# Replacing side chains in a minibinder against RsbR

## The starting design

The starting design was a helical minibinder of 93 residues, modelled against a helical surface of RsbR, a positive regulator of sigma-B from Bacillales. All structures and binding effects here were computed rather than measured, and they may be mistaken.

Target sequence: MKSVVLQHLKDNKSLYIEEWRKSLEQHEFTKQGSTFSSKDMQQEMKDEFISVVFQSIELSIEENRDAMHRFANRLIYNGWAFSEFIRSLQALRRVVLHDVSANFTKEEFVDVSVVFEDWLDEQITRLAEEFSKIQDEVMTMQKTAMKELSAPLIPVFDKISVMPIVGTIDTKRAAQIMENLLEGIIEHRAQVVLIDITGVPVVDTMVAHHIIKASEAVRLVGAECLLVGIRPEIAQTIVNLGIDLDAITTKSTLKKGIEAALELTNRTIETNEQMQSNGGLKR

Starting binder sequence: SRERRLRRRFLREIRRQIREEGEDGAILMVFAMVYVVPPGSPEEYAEAFDRDELRRLRRVVERARRSGISGRPRVQRRLEEFIEALDEALARR

The two are predicted to dock like this:
Amino acid sequence: MKSVVLQHLKDNKSLYIEEWRKSLEQHEFTKQGSTFSSKDMQQEMKDEFISVVFQSIELSIEENRDAMHRFANRLIYNGWAFSEFIRSLQALRRVVLHDVSANFTKEEFVDVSVVFEDWLDEQITRLAEEFSKIQDEVMTMQKTAMKELSAPLIPVFDKISVMPIVGTIDTKRAAQIMENLLEGIIEHRAQVVLIDITGVPVVDTMVAHHIIKASEAVRLVGAECLLVGIRPEIAQTIVNLGIDLDAITTKSTLKKGIEAALELTNRTIETNEQMQSNGGLKR
Amino acid sequence: SRERRLRRRFLREIRRQIREEGEDGAILMVFAMVYVVPPGSPEEYAEAFDRDELRRLRRVVERARRSGISGRPRVQRRLEEFIEALDEALARR
Repeated sequence: MKSVVLQHLKDNKSLYIEEWRKSLEQHEFTKQGSTFSSKDMQQEMKDEFISVVFQSIELSIEENRDAMHRFANRLIYNGWAFSEFIRSLQALRRVVLHDVSANFTKEEFVDVSVVFEDWLDEQITRLAEEFSKIQDEVMTMQKTAMKELSAPLIPVFDKISVMPIVGTIDTKRAAQIMENLLEGIIEHRAQVVLIDITGVPVVDTMVAHHIIKASEAVRLVGAECLLVGIRPEIAQTIVNLGIDLDAITTKSTLKKGIEAALELTNRTIETNEQMQSNGGLKR
Repeated sequence: SRERRLRRRFLREIRRQIREEGEDGAILMVFAMVYVVPPGSPEEYAEAFDRDELRRLRRVVERARRSGISGRPRVQRRLEEFIEALDEALARR
């Protein structure tokens, strides 16, 4: 039964594609809100997919997977929505079922339809698998890029730099933050660094630990470290968890932190010779 | 030298963190140190730490290396060099 059904599909491919295109033209109105580049490009992608689906009858599993992977790449890079693609498949499904009803007996219809549906389901499943693989790869690259770009040390005044942190701080990100702090302090010759956590949604004991370690590293290389942007709900969490921030100067806002940093650099300038002799912040 | 003084300041802090927070508590400071300064000589470590301290430090540096937290080749090379210097310092004791 399976080989007979697949051979029938193969023998009638050109007819199915012709009827399928006609069906799509009648239903294409639902795509008006799409961000696709052009109708010609959309039709080329649909034609490519239908070709890959029919080629599956003759291709090895590996060859079919490779063809589906290439198509899924093009789908993602051209911004084609997966759901609109499924609608295209449903149009093909209707065309084939009409043909099956006309060319097989009533007694054969259920068995033939099951074979066809299983074949179509296999193609849908393979496309979904390849689409998901590529989506996961893109998401991973985006997350990596965000982490690398999101914690720069920014010189705002002479000897004063700010690191705005946005998002969550896990252990891997904490190491990146540490590296960016130390690199920026050396590059900008910062004397005061403000770590701004306004954009950090949650501060638990792990996040607090990472911030404290960063402040300790900053002081070891000879700079002062202030923590700023402690929102009231974060302050309450710090108290409720018993987190000890006594070792780091804190200010509620970036503005207050900058004011404190300006005072520190003025005091540091006035006592430069005293700073060198005290040993605490020697070069 | 300035590198030697900075390394000593980091090592003092790392020793304190191992003592007060355990070996896992010092991992980030090990990354900070190797990012900023190259590893010291085995003699330098042997002078700074006793045998038990060297063993604990060696374990912390190995955990940092194996963690994969920093993928920067320079940091990984320095962690490997650090371990080699600590192994030599331990062999001398």

Below, residues numbered above 170 belong to the target and all others to the binder.

In binder helix 1, L6 and F10 lay against the target's hydrophobic L220 and V221 patch, while R16, Q17 and E21 made polar contacts around K213 and E216. Helix 2 set L28, M29, A32 and V36 on a largely nonpolar surface that included target A175, M178, L182 and A217. A binder loop placed I69 against K172, with S70 and R72 at the acidic patch formed by E179 and E183.

Each mutant was made from, and compared with, the best design so far, called the incumbent.

## Y35→V

Y35, in helix 2, rested against target E179, L182 and E183 and hydrogen-bonded to E183. Our model estimated that valine boosted binding greatly, and this mutant became the incumbent.

V35 still touched E179 and E183, without the hydrogen bond. Elsewhere, binder V36 reached target I186 and binder R74 formed a salt bridge with E183. Removing the bulky ring probably let the surrounding residues settle against the target.

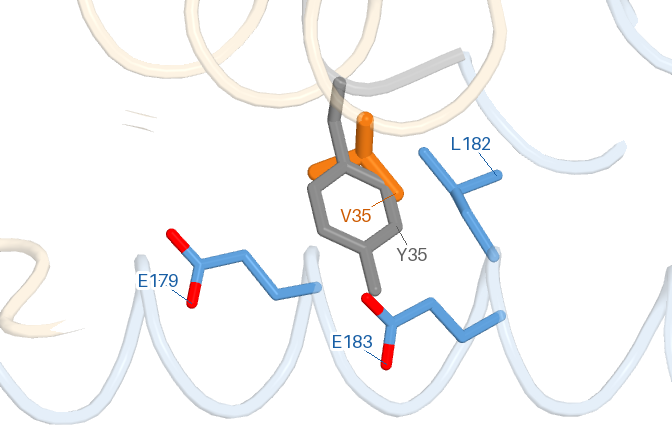
Y35→V, with the old side chain in gray, the new one in orange and target E179, L182 and E183 in blue. Only one of the repeated predictions is pictured each time, with dashes for its possible hydrogen bonds; only those that persist from model to model count as bonds in the text.

## E13→F + F31→E + V35→T + S70→D

E13 in helix 1 touched target L220, close to the similarly charged E216. In helix 2, F31 grazed A175 and E179, and V35 met E179 and E183. Loop residue S70 hydrogen-bonded to E179. Predicted binding deteriorated after the four replacements, and they were dropped.

F13 lay against E216 and L220, T35 added L182, and E31 only brushed A175. D70 lost the bond to E179, and binder R16, Q17 and G25 lost polar links to E216 or K213. New carboxylates near the acidic patch may have been repelled, though no replacement was tested alone.

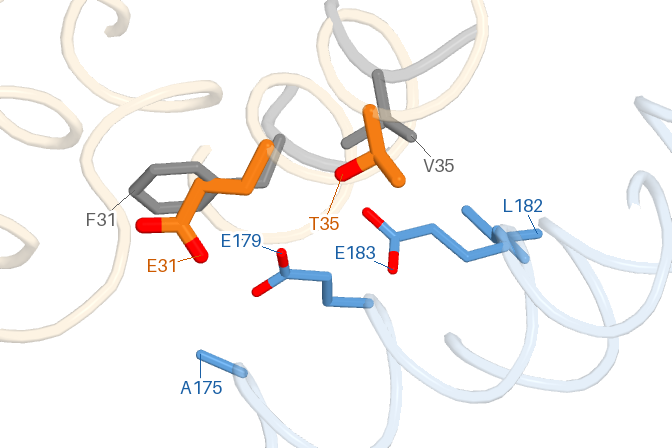
V35→T and F31→E with target A175, E179, L182 and E183.

## R5→A

R5, in helix 1, made no lasting contact with the target. Alanine left the design about an equally good binder in the prediction, so the incumbent stayed.

A5 did not engage the target either. Binder L28 lost its contact with H210, apparently at little cost.

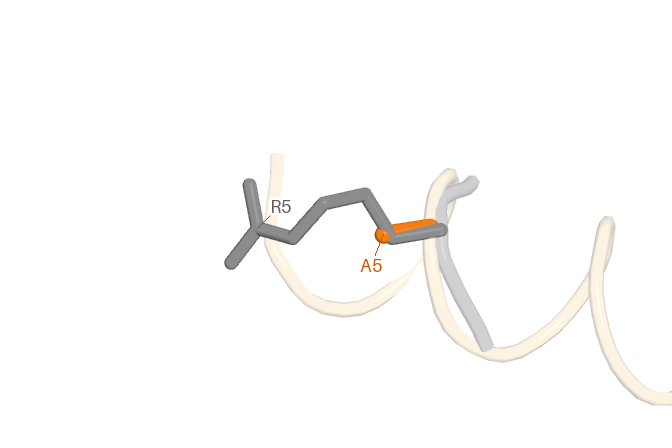
R5→A, with no target residue near enough to draw.

## V36→I

V36, in helix 2, sat against target L182 and I186. Our model estimated that isoleucine diminished binding, and valine was kept.

I36 held both contacts and also reached V221, so the contacts alone do not explain the decline. The extra carbon may have crowded an already snug site.

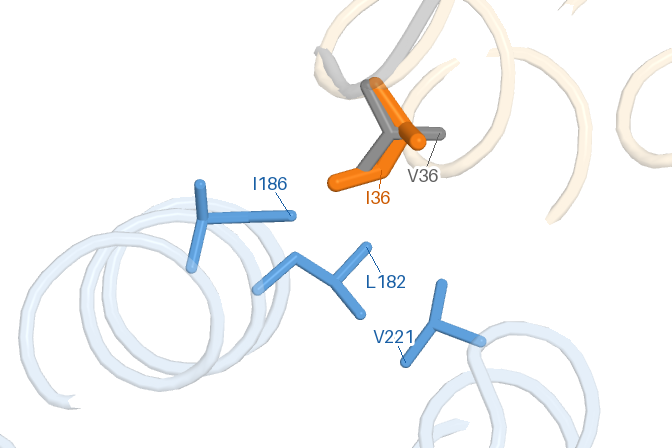
V36→I with target L182, I186 and V221.

## E3→D

E3, near the start of helix 1, had no regular partner on the target. Computed binding remained comparable with aspartate, which was not adopted.

D3 likewise stayed out of the interface. Shortening this side chain while keeping its charge presumably changed little that the target could sense.

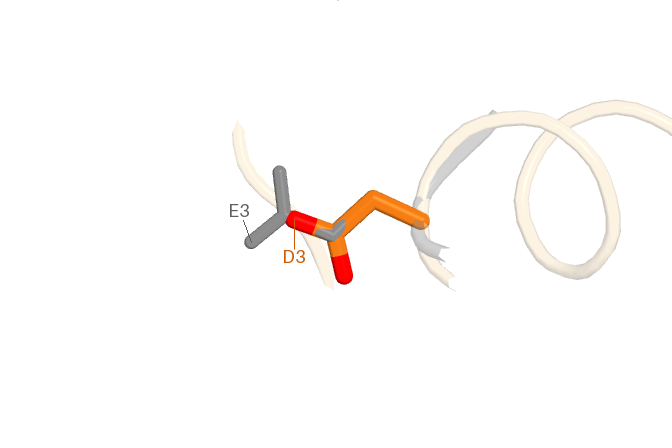
E3→D, with no target residue within drawing range.

## L6→H + E21→M + F31→Y + R74→G

L6 touched target V221, and F31 skimmed A175 and E179. E21 in helix 1 and R74 in helix 5 formed salt bridges with K213 and E183, respectively. These replacements left the design a far weaker predicted binder, and it was discarded.

The mutant could not be placed reliably on the target. Methionine and glycine cannot form salt bridges, and histidine is more polar than leucine, but the share of each replacement is unknown.

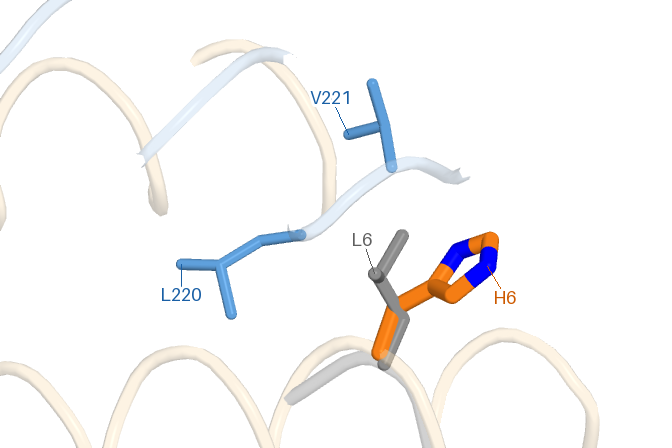
L6→H near target L220 and V221, with the mutant laid onto the incumbent's pose.

## L6→V + Q17→L + M29→I + A32→Q

In helix 1, L6 met target V221 and Q17 hydrogen-bonded to K213 and E216. In helix 2, M29 lay on A217 and A32 on M178. Our model estimated that the combination diminished binding severely, so the incumbent stood.

No dependable arrangement of the complex emerged. Leucine cannot reproduce the side-chain hydrogen bonds of Q17, and glutamine may be too large and polar beside M178, although neither explanation was isolated.

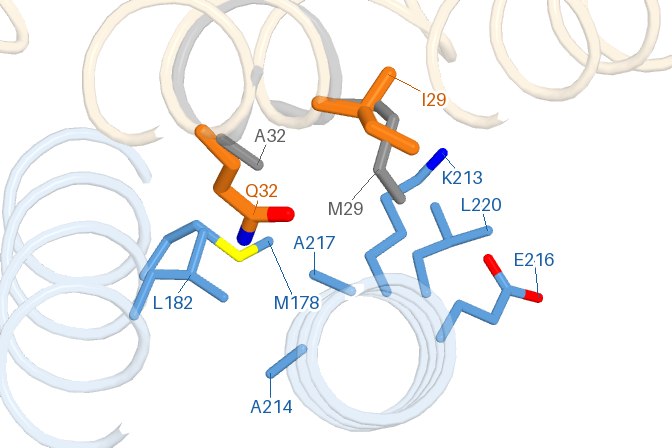
A32→Q and M29→I, overlaid on the incumbent's pose, with target residues including M178, L182, K213 and A217.

## F10→M + E13→R + G25→Y + I69→M

F10 covered target L220 and V221, and E13 touched L220 near E216. The backbone of G25 hydrogen-bonded to K213, while I69 lay against T171, K172 and A175. Modelled binding deteriorated sharply after these replacements, and none was retained.

The binder's position became too uncertain to read contacts from. A tyrosine might not fit where the glycine backbone approached the target so closely, and losing the F10 ring could also have contributed.

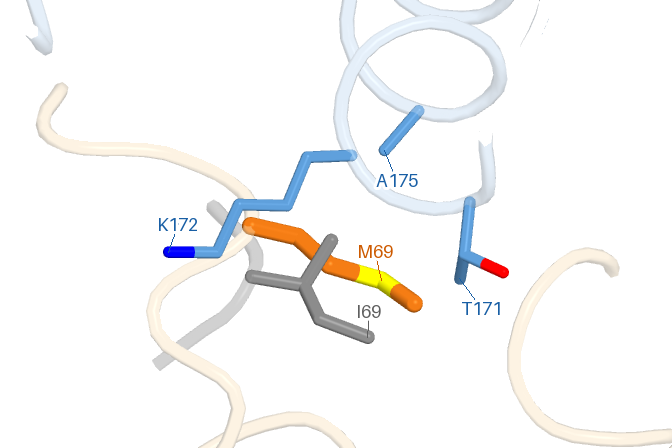
I69→M with target T171, K172 and A175.

## G71→E

G71 sat in the loop between S70 and R72, without a persistent target contact of its own. Glutamate left the design a stronger predicted binder, and this mutant became the incumbent.

E71 formed a salt bridge with target K172. The gain probably came from putting a negative charge within reach of that lysine, at a previously unused position.

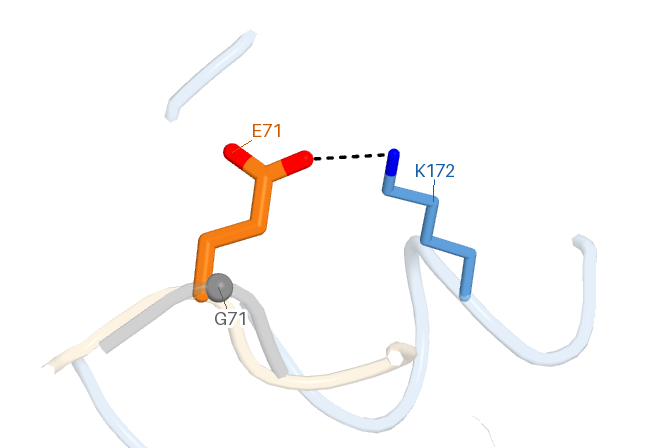
G71→E with target K172.

## E21→R

E21, in helix 1, now hydrogen-bonded to target H209 as well as pairing with K213. Our model estimated that arginine diminished binding greatly, so glutamate stayed.

R21 lost both partners and formed a salt bridge with E216 instead. That evidently did not compensate, perhaps because the replacement also brought a positive charge near K213.

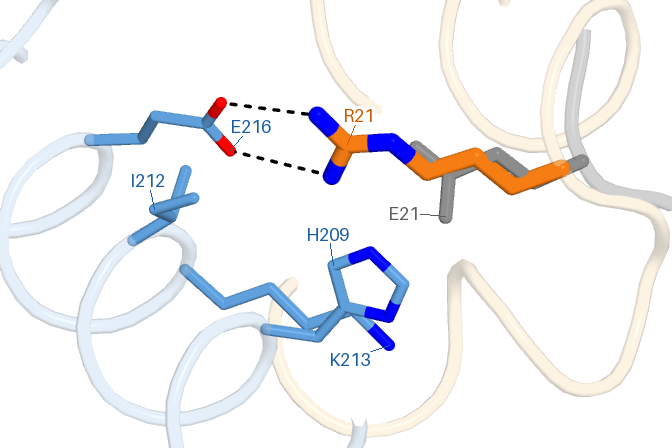
E21→R with target H209, I212, K213 and E216.

## L6→Y

L6, in helix 1, made a nonpolar contact with target V221. Predicted binding deteriorated with tyrosine, and the mutant was set aside.

Y6 still touched V221 and added a hydrogen bond to its backbone, so no lost contact accounts for the result. The ring may have fitted less comfortably, or the bond may not have repaid the cost of taking the hydroxyl out of water.

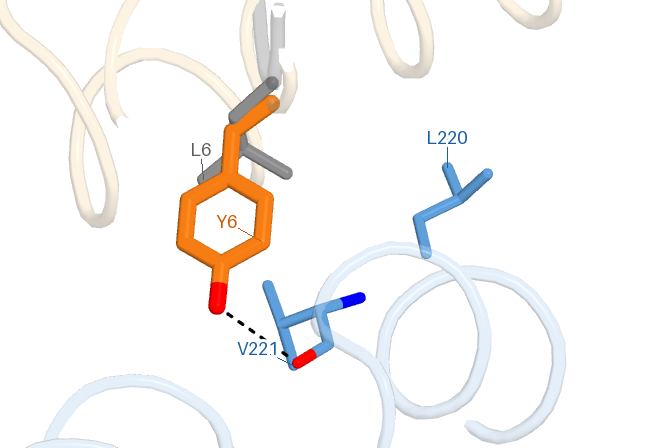
L6→Y with target L220 and V221.

## E21→D

This replacement kept the charge but shortened the side chain that reached target H209 and K213. It left the design a weaker binder in the model and was not carried forward.

D21 preserved the salt bridge with K213 but lost the hydrogen bond to H209. Together with the larger decline for arginine, this suggests that position 21 needed both negative charge and the reach of glutamate.

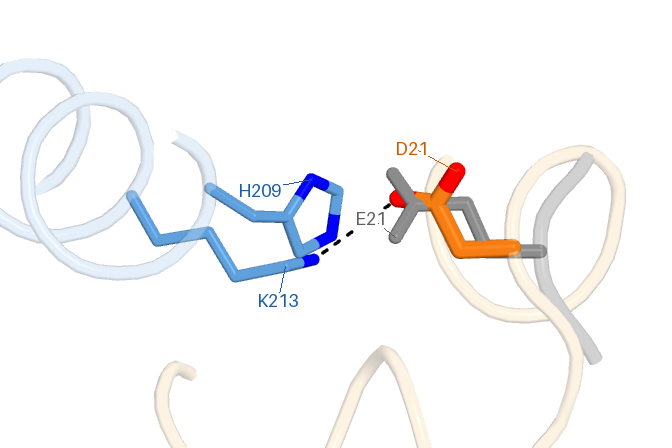
E21→D with target H209 and K213.

## V35→W

V35, in helix 2, lay against target E179 and E183. Our model estimated that tryptophan diminished binding, and valine remained.

W35 added L182, but binder V36 lost I186, and binder R72 lost its close packing with E179 and a hydrogen bond to N180. Like the original tyrosine, a large ring here seemed to hold its neighbors away from their partners.

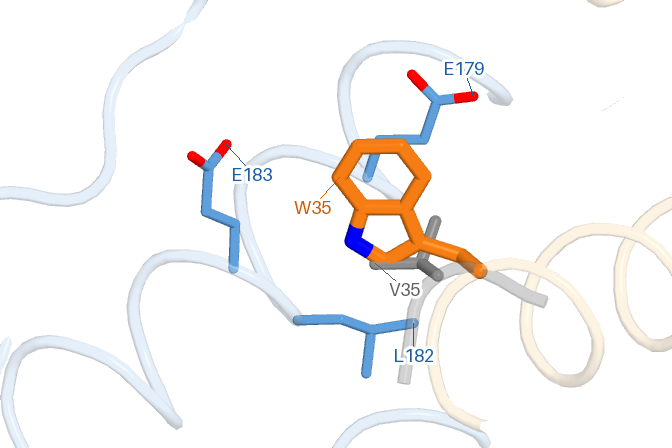
V35→W with target E179, L182 and E183.

## R72→S

Loop residue R72 lay along target E179, formed salt bridges with E179 and E183, and hydrogen-bonded to N180. Computed binding deteriorated with serine, so arginine was retained.

S72 made only glancing contact with E179. A short, neutral side chain presumably could neither span the acidic patch nor complement its charge.

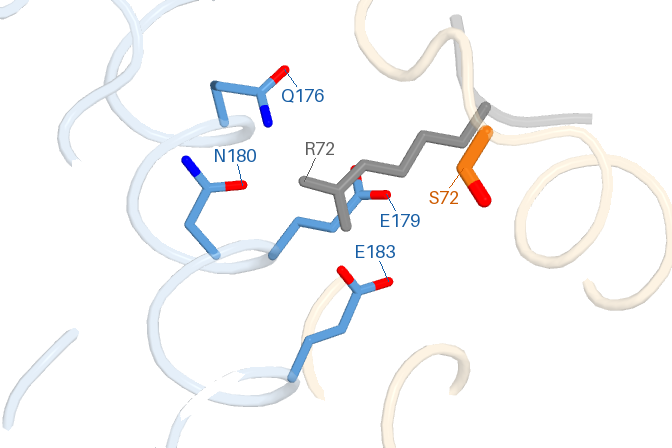
R72→S with target Q176, E179, N180 and E183.

## I69→L

I69, in the same loop, rested on target K172 and A175. Leucine left the design a stronger predicted binder and joined the incumbent.

L69 touched T171 and K172 and no longer met A175. Because the two side chains are the same size but branch at different carbons, a better match of shape is the likeliest reason.

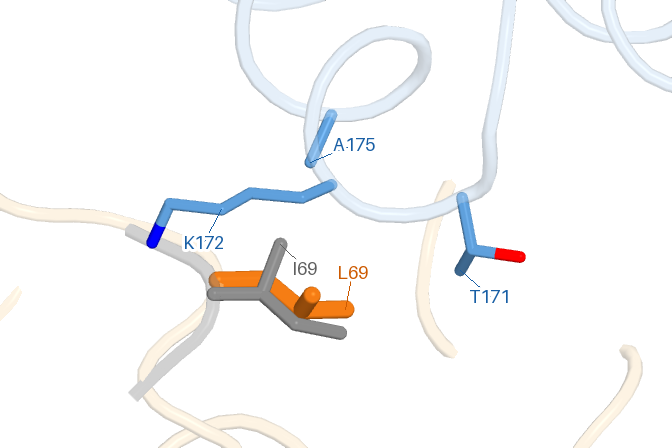
I69→L with target T171, K172 and A175.

## R5→A + F31→I + V34→A + E53→D

F31, in helix 2, leaned on target A175. R5 in helix 1, V34 in helix 2 and E53 in helix 4 had no consistent target partners. Predicted binding improved after these replacements, and all four entered the incumbent.

I31 lay against E179, while the other three stayed off the interface. Binder E71 now also nestled against K172, and V35 lost contact with E183. The smaller residue at 31 may have eased the fit, but the gain cannot be assigned to it. Only R5→A had been tested alone, with little effect.

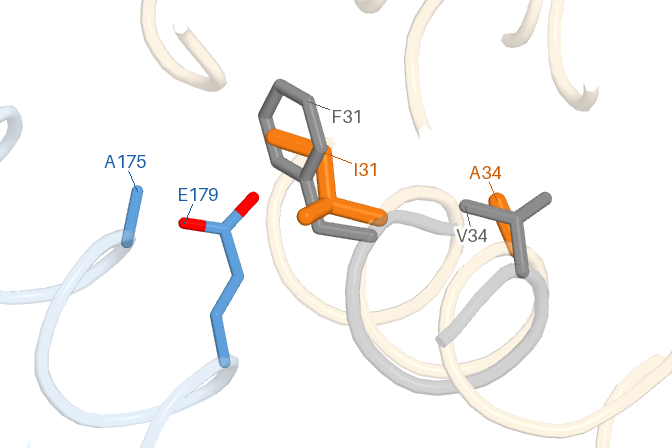
F31→I and V34→A with target A175 and E179.

## L6→R + M29→L + A32→I + L69→A

L6 touched target V221, M29 and A32 met A217 and M178, and L69 lay against T171 and K172. Our model estimated that the replacements diminished binding drastically, and the incumbent was kept.

The model gave no trustworthy placement for this mutant. A charge beside V221, crowding at M178 and reduced loop packing are all plausible causes. Both mutants that altered M29 and enlarged A32 fared very poorly, but each carried other replacements too.

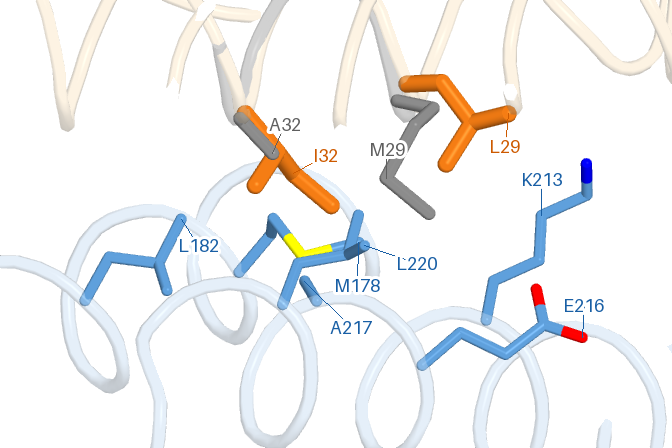
A32→I and M29→L, superimposed on the incumbent's pose, with target residues including M178, L182, A217 and L220.

## The resulting design

The best design carried R5→A + F31→I + V34→A + Y35→V + E53→D + I69→L + G71→E. It was predicted to bind far better than the starting design, and its interface was modelled with confidence.

Final binder sequence: SRERALRRRFLREIRRQIREEGEDGAILMVIAMAVVVPPGSPEEYAEAFDRDDLRRLRRVVERARRSGLSERPRVQRRLEEFIEALDEALARR

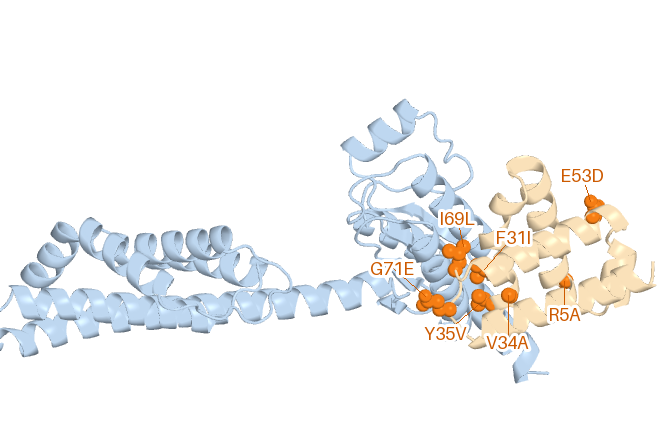
The final complex, with the target in pale blue, the binder in pale orange and the side chains that differ from the start as orange spheres.

## What this target wants from a binder

The predictions favored a closely fitted nonpolar center. Binder L6 and F10 covered the target's L220 and V221 patch, while L28, M29, A32 and V36 lay across A175, A217, M178, L182 and I186. Single replacements supported leucine at 6 and 69 and valine at 35 and 36. The case for F10, G25, M29, I31 and A32 was less direct, because they changed only in groups, and L28 was never varied.

Around that center, the predictions favored complementary charges with enough reach: glutamate at 21 for target H209 and K213, glutamate at 71 for K172, and arginine at 72 for E179, N180 and E183. Binder R16, Q17, S70 and R74 added to this polar rim, although none was tested alone.

They argued against large rings at 35, tyrosine at 6, extra bulk at 36, a shortened or charge-reversed side chain at 21, and loss of the arginine at 72. An added contact did not by itself raise predicted affinity, and at position 35 the favored side chain was a small one that appeared to leave its neighbors room to reach the target.